The target was a predicted HD-superfamily hydrolase from Eubacteriales.

Target sequence: MIPIELDQEIREGVFKTLPQIMDIQNEELRNKTADAWTYALQINGFKHIEEMPGSGMPEASALGDQSMHIRAVGYNTLSLYENLSRAYEMDLGLDKDILIASALLHDVGKPYEYNPENRKRWGENQKTTGAPNVRHPAYGTYIAITCGLPEEVVHVCANHSPEGRFVTRSAYATLVHYADDGSWFSLASLFDLNIPKL

Starting binder, an 88-residue minibinder with three helices: MTQLEYIQEVVDELRERLENVPLEEKAAVGYRAASLLDYLYDQYGYMGQTDEPDPATGYTEEDFEEMGLDIIVQAIELIEAAEAAINQ

This is the structural model for those sequences.
Amino acid sequence: MIPIELDQEIREGVFKTLPQIMDIQNEELRNKTADAWTYALQINGFKHIEEMPGSGMPEASALGDQSMHIRAVGYNTLSLYENLSRAYEMDLGLDKDILIASALLHDVGKPYEYNPENRKRWGENQKTTGAPNVRHPAYGTYIAITCGLPEEVVHVCANHSPEGRFVTRSAYATLVHYADDGSWFSLASLFDLNIPKL
Amino acid sequence: MTQLEYIQEVVDELRERLENVPLEEKAAVGYRAASLLDYLYDQYGYMGQTDEPDPATGYTEEDFEEMGLDIIVQAIELIEAAEAAINQ
């Protein structure tokens, strides 16, 4: 249960920034997806997803912010799924609404990591806060559970990142992970960005 | 000690653990290395948004590229070594 009243101006901004939320047909899931981003932004002092960098590489961050990253992953995840179904000529059996929600929420823990107040405390107190304190997959899990997202979405938040190489990813998490990496490393190749890759 | 120096010490500890822990614990070593890798990617992305030093580390982008990228390479090597050990 969300322990605060959500700011409706922030929430309206989430819908504007992530228009693919409206492609979620289940109204309850659609609302919870918007609520999760709103809650994460609000409790970490952000008004907009656009205030955070696109993760992963400085030169890629110069291409766009977190909102562009989330939109890219949302579109690429759905395209990957649908193109596999088309090419293999079969119903792959996933819930499209859950897939979209998972893709749009995979990085919902990022406001915690980028909150300037948090970063200052961690820099000053790393022996007691750790380095890192709590990774965005773990924080995103807290957000998704608190906002009542289904366990399939929670699993994707927890396991889409490189940590997921050491667990059994669900089909949803696998699709999101490769769409995420595909977005990152395609941009890196297209723009000759120099980053060590896994 | 800076945050990057602290993370380097963690990576060194993980390298020793990978050699010495039972097979069933090597996935946990890989998981921790993967967590550090992705955390460093996010810090690197953060520094690209501004010319000001990162409040979490005190480093500029140039300082991070001299040390942070080396730690990223080490973390990748640990992840790959953990996977190789598990898959044998």

The site spanned several helices and loops of the target. It offered nonpolar surfaces around P53 and P58, at P162 and F166, and from I195 to L198, together with the basic side chains K110, R119, R135 and R165. The binder met it mainly through helices 2 and 3 and the loop between them. Each round edited the best design so far, called the template. All structures and binding outcomes described here were computed, and none was measured experimentally.

## Round 1: Q43T/E61A

In the starting binder, Q43 in helix 2 hydrogen-bonded to target R119, and E61 in helix 3 lay against target P58. The pair of edits was predicted to bind better and became the template. T43 kept the hydrogen bond and A61 made no lasting contact, while binder P55 settled against target R119 and K120, and binder A56 gained a backbone hydrogen bond to R119. Better seating of this loop may explain the gain, although neither edit can be credited alone.

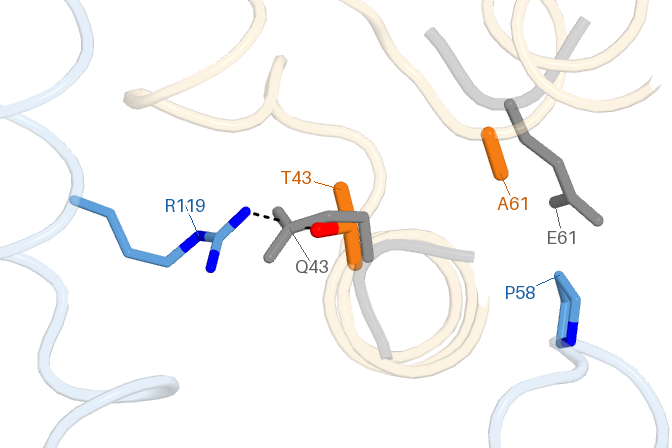
Q43T/E61A beside target P58 and R119, with old side chains in gray, new ones in orange and target residues in blue. In every panel, a dashed line is a polar contact in that particular model; the description keeps to bonds found in a majority of the models.

## Round 2: D38S/Y44I

In helix 2, D38 formed a salt bridge with target R135, and Y44 touched target P58 and I195. Together the edits were computed to be strongly unfavorable. S38 offered R135 only a neutral hydrogen bond, I44 reached only P58, and binder A56 lost its hold on target R119. Either weaker charge pairing or reduced packing could have been responsible.

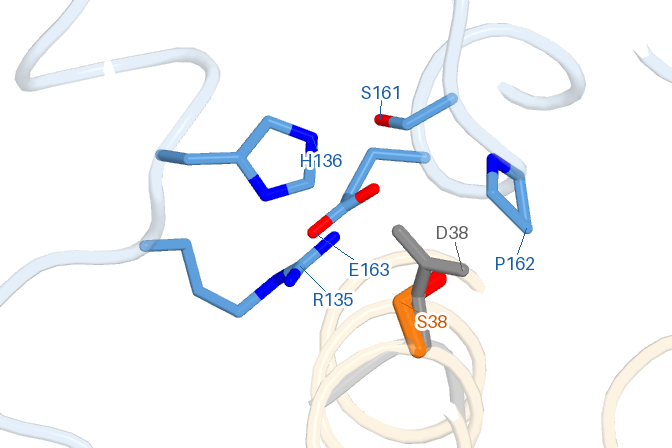
D38S with target R135, P162 and E163.

## Round 3: I76V

I76 in helix 3 rested across target P196, K197 and L198. The valine variant was predicted to bind worse. Shorter by one carbon, V76 retained only the L198 contact, which suggested that isoleucine's extra reach was needed to cover this loop.

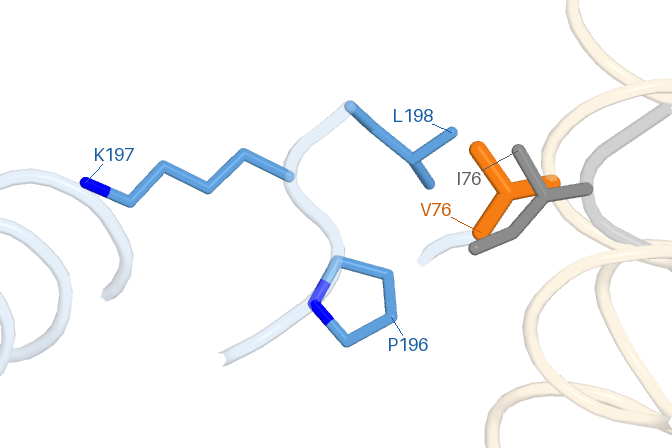
I76V beside target P196, K197 and L198.

## Round 4: A56V/V73I

Loop residue A56 lay against target R119 and shared a backbone hydrogen bond with it, while V73 in helix 3 touched target P196. Enlarging both was computed to be unfavorable. V56 met target K120 and G123 instead, I73 had no steady partner, and binder T43 and P55 also lost their contacts with R119. The added bulk may have displaced closely fitted segments.

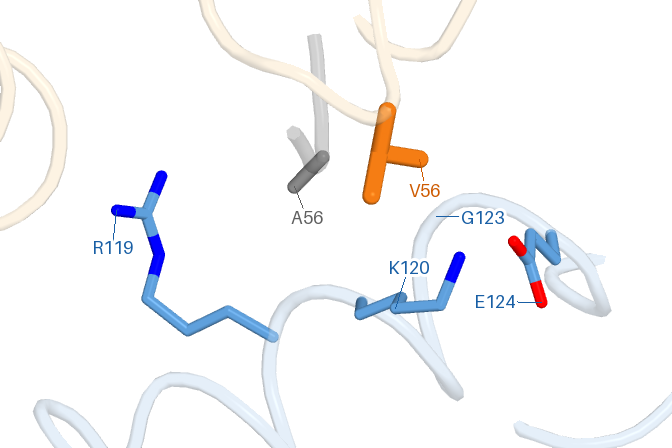
A56V near target R119, K120 and G123, with the old binder laid onto the new pose.

## Round 5: P55G

P55, in the same loop, sat against target R119 and K120. Glycine here was predicted to be severely damaging, and the complex could not be modelled with confidence. Proline restricts the backbone whereas glycine frees it, so the edit probably cost the loop both its shape and a contact surface.

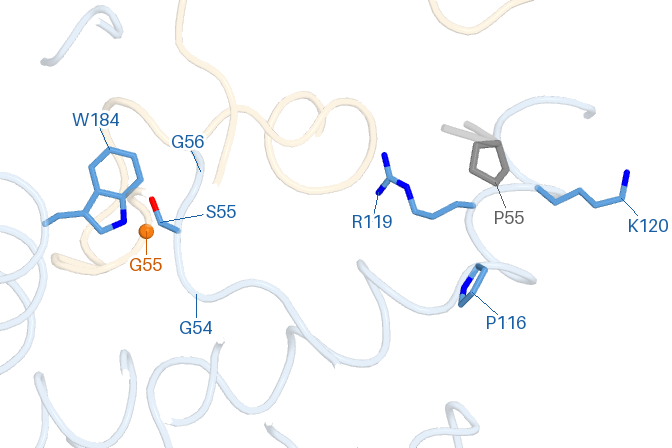
P55G near target P116, R119 and K120, with the variant laid onto the earlier design's pose.

## Round 6: Q49Y/A61R

Q49 in helix 2 hydrogen-bonded to the backbone of target E51 and touched M52 and P53; binder A61 had no steady contact. Predicted binding was essentially unchanged, and the template was retained. Y49 bonded to the backbone of target E50 and spread as far as S61 and D65, while R61 reached target P58. Binder A56 lost its backbone bond to target R119, perhaps offsetting the broader contact.

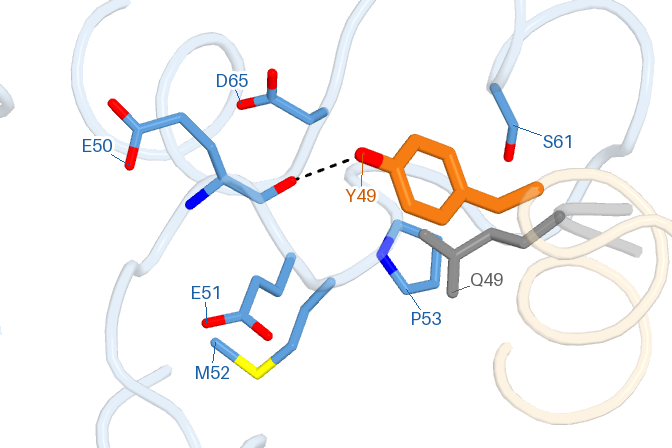
Q49Y with target E50 to P53, S61 and D65.

## Round 7: G30I/Y31K

In helix 2, G30 only grazed target F166, while Y31 lay against target E163 and F166. The variant was predicted to bind far worse and yielded no reliable pose. Crowding at position 30 and the loss of an aromatic partner for F166 were both plausible causes.

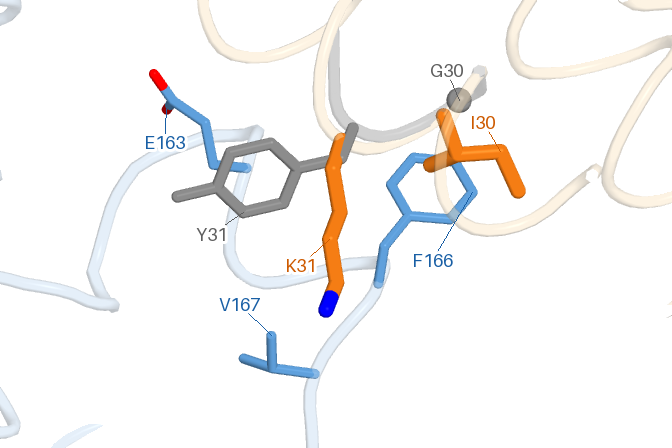
G30I/Y31K near target E163, F166 and V167, with the variant laid onto the earlier design's pose.

## Round 8: G30H/E83D

G30, at the edge of target F166, was changed along with E83 in helix 3, which touched F166 and formed a salt bridge with target R165. This combination was computed to be highly unfavorable. No dependable complex emerged to show why, but histidine may have been too large, or aspartate too short to reach R165.

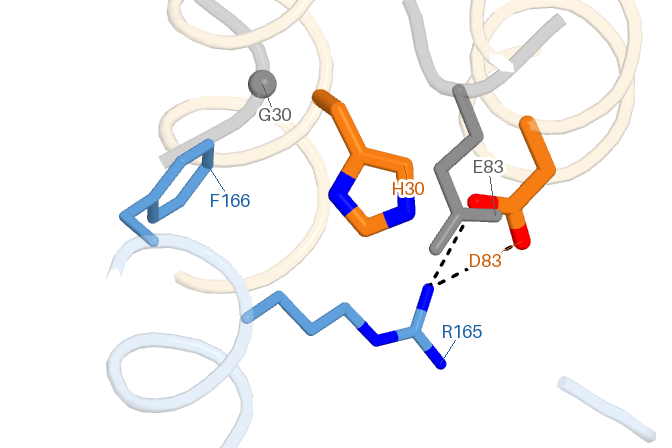
G30H/E83D beside target R165 and F166.

## Round 9: A34L/Y44L

A34 in helix 2 fitted against target P162 and F166, and Y44 against target P58 and I195. The two leucines were predicted to be very damaging, leaving the binder's placement uncertain. Position 34 may have lacked room for leucine, though loss of the ring at position 44 could also have contributed.

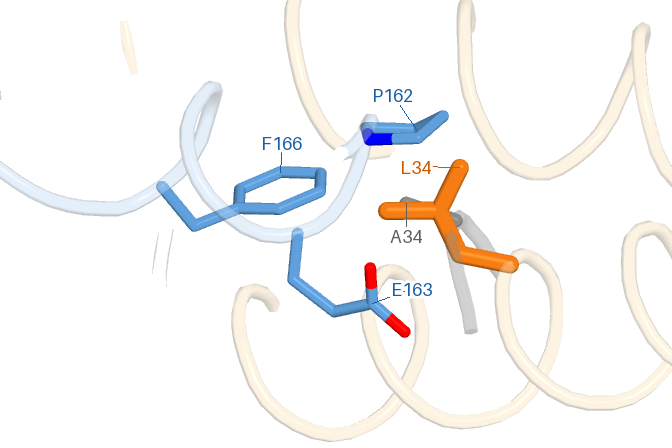
A34L with target P162, E163 and F166.

## Round 10: G45A

G45 in helix 2 made a backbone hydrogen bond to target S61. Alanine was predicted to be advantageous and joined Q43T/E61A in the template. In place of that bond, A45 nestled against target P53 and G56. Its methyl group probably filled a small gap, and alanine's greater helix propensity may also have steadied the binder.

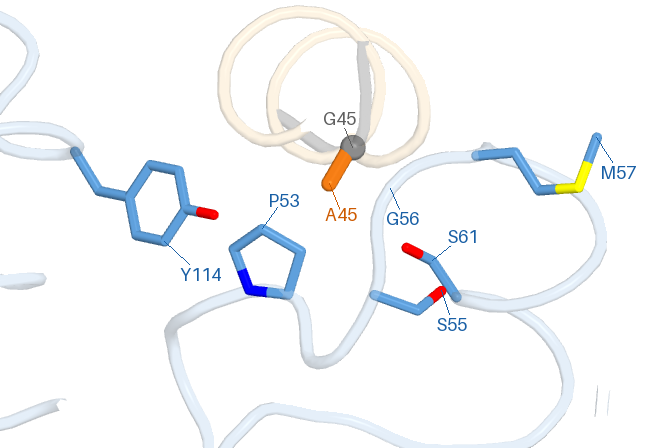
G45A among target P53, G56 and S61.

## Round 11: G30N/Y39H

G30 lay just within reach of target F166, and Y39, further along helix 2, leaned on target P132. Predicted binding was much worse, and no trustworthy pose was obtained. Histidine may have covered the proline less well. However, this variant shared the loss of G30 with those of rounds 7 and 8, hinting that the position had little room for a side chain.

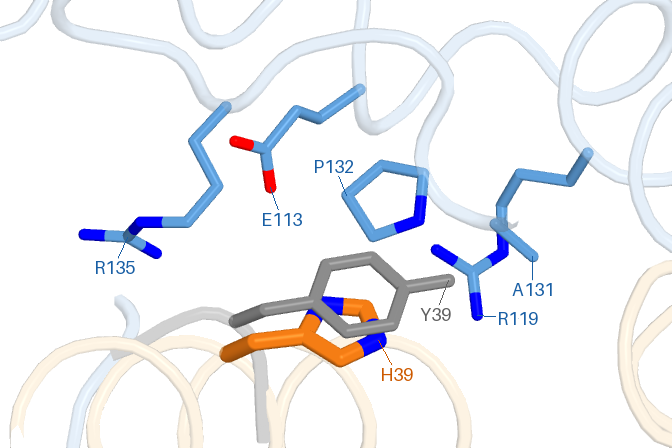
Y39H near target A131, P132 and R135.

## Round 12: L36I/E83P

L36 in helix 2 brushed target A131 and P132, while E83 paired with target R165 and touched F166. The edits were predicted to be tolerated, without benefit, and were not kept. I36 made no steady contact and P83 lost the salt bridge, but binder A85 gained a backbone hydrogen bond to R165, possibly compensating. The bridge thus appeared dispensable, making G30H the likelier cause in round 8.

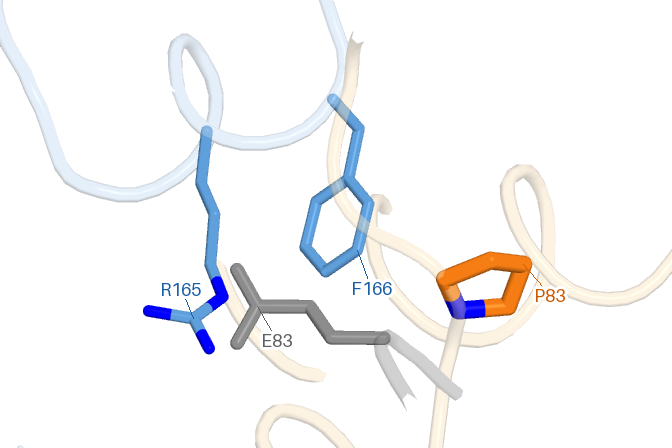
E83P beside target R165 and F166.

## Round 13: A34I/L69Y

A34 sat against target P162 and F166, whereas L69 in helix 3 only skimmed target I195 and P196. The pair was computed to be strongly unfavorable, and the binder could not be placed reliably. As in round 9, crowding at position 34 was a reasonable inference, although neither round isolated it.

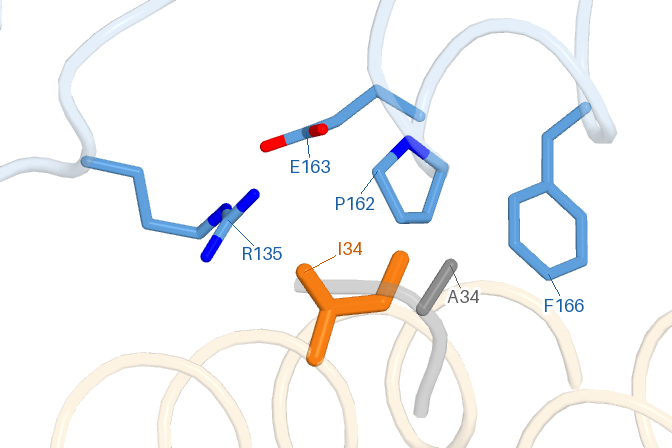
A34I with target R135, P162, E163 and F166.

## Round 14: Y44W

In the current template, Y44 contacted target M57, P58 and I195. With tryptophan the design was predicted to bind about equally well, so tyrosine stayed. W44 kept M57 and P58 and exchanged I195 for target G56, suggesting that either aromatic ring could cover this surface.

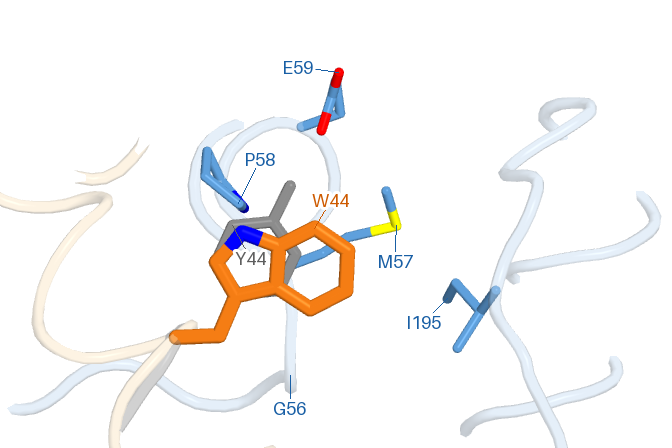
Y44W near target G56, M57, P58 and I195.

## Round 15: T2A/I72R

T2, near the binder's N terminus, made glancing contact with target Q126, and I72 in helix 3 rested on target P196. These edits were predicted to be severely damaging. Neither new residue held a contact, and binder M1, Q3 and Q49 also lost interactions. Replacing a nonpolar partner of P196 with a long, charged side chain seemed the more likely cause.

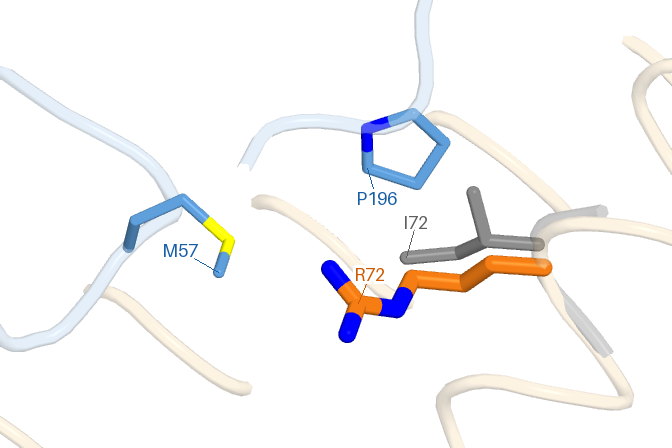
I72R beside target M57 and P196.

## Round 16: D38E/Q49D

D38 held its salt bridge to target R135, while Q49 bonded to the backbone of target E51 and touched P53. The variant was predicted to bind far worse. E38 still touched target R135 and P162 but lost the bridge, D49 kept only P53, and binder D42 lost a hydrogen bond to target H136. Glutamate was perhaps too long to pair properly, and aspartate lacked glutamine's hydrogen-bond donor.

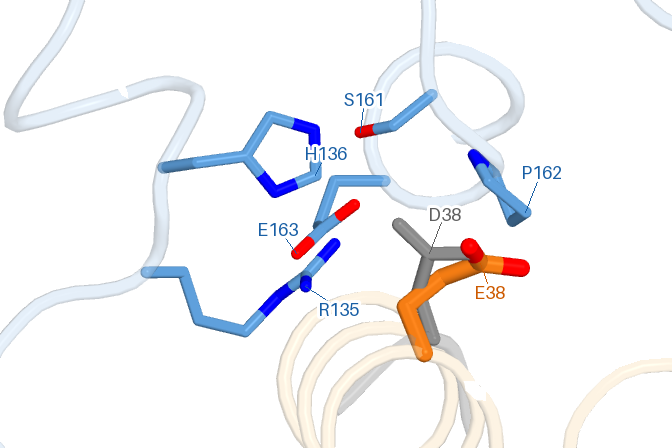
D38E with target R135, H136 and P162.

## Round 17: I79S

I79 in helix 3 spanned target F166 and L198. Serine was computed to be unfavorable. S79 still touched F166 and gained a hydrogen bond to target R165, but both it and binder L37 lost contact with L198. The new polar bond apparently did not repay the lost hydrophobic packing.

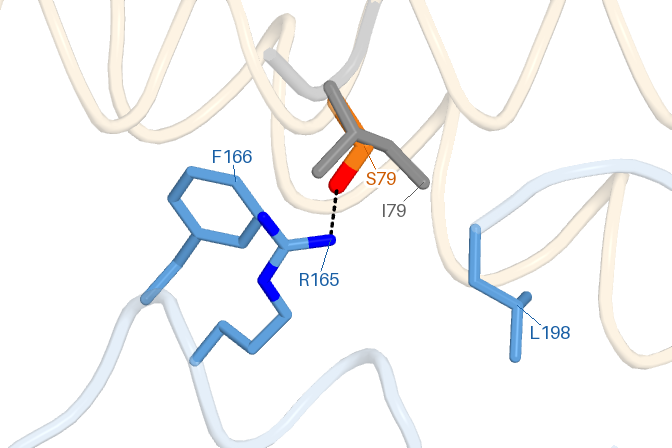
I79S near target R165, F166 and L198.

## Round 18: D38N

Besides pairing with target R135, D38 touched target P162 and lay near the like-charged E163. Its neutral counterpart, asparagine, was predicted to be severely damaging and gave no credible pose. Because the size barely changed, the charge pairing with R135 probably outweighed any repulsion from E163. This agreed with the serine and glutamate variants, which had also lost the bridge.

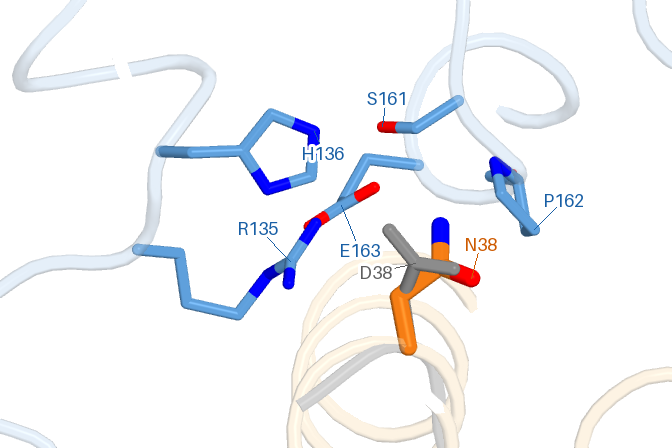
D38N with target R135, P162 and E163.

## The resulting design

The best design was the template from round 10, carrying Q43T/G45A/E61A. It was predicted to bind far better than the starting binder, with a confidently modelled interface.

Final sequence: MTQLEYIQEVVDELRERLENVPLEEKAAVGYRAASLLDYLYDTYAYMGQTDEPDPATGYTAEDFEEMGLDIIVQAIELIEAAEAAINQ

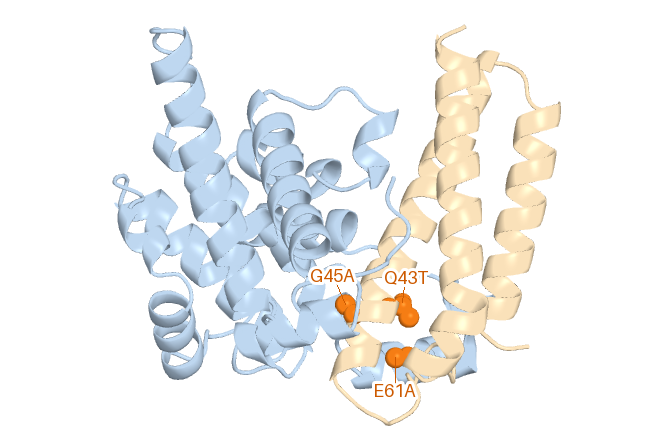
The final complex, with the target in pale blue, the binder in pale orange and side chains that differ from the start as orange spheres.

The predictions favored an acidic center on binder helix 2. Aspartate at position 38 appeared to have both the charge and the length to pair with target R135. Binder D42, which was never varied, added salt bridges to target K110 and R135. Nearby, binder T43, D54, P55 and A56 gathered around target R119, with proline strongly preferred to glycine at position 55.

Around this center, the favored side chains were largely nonpolar and closely sized. In helix 3, binder I72, V73, I76 and I79 covered target P196 to L198 and F166, with the clearest evidence for isoleucine at 76 and 79. In helix 2, alanine suited position 45, and either tyrosine or tryptophan suited 44. Paired edits argued more tentatively for keeping G30 and A34 small and retaining Y31 and Y39, whereas positions 49, 61 and 83 accepted some very different residues. The changes to avoid, by these predictions, were breaking the D38 salt bridge, loosening or crowding the binder's loop, adding bulk beside target P162 and F166, and making the hydrophobic face of helix 3 smaller or more polar.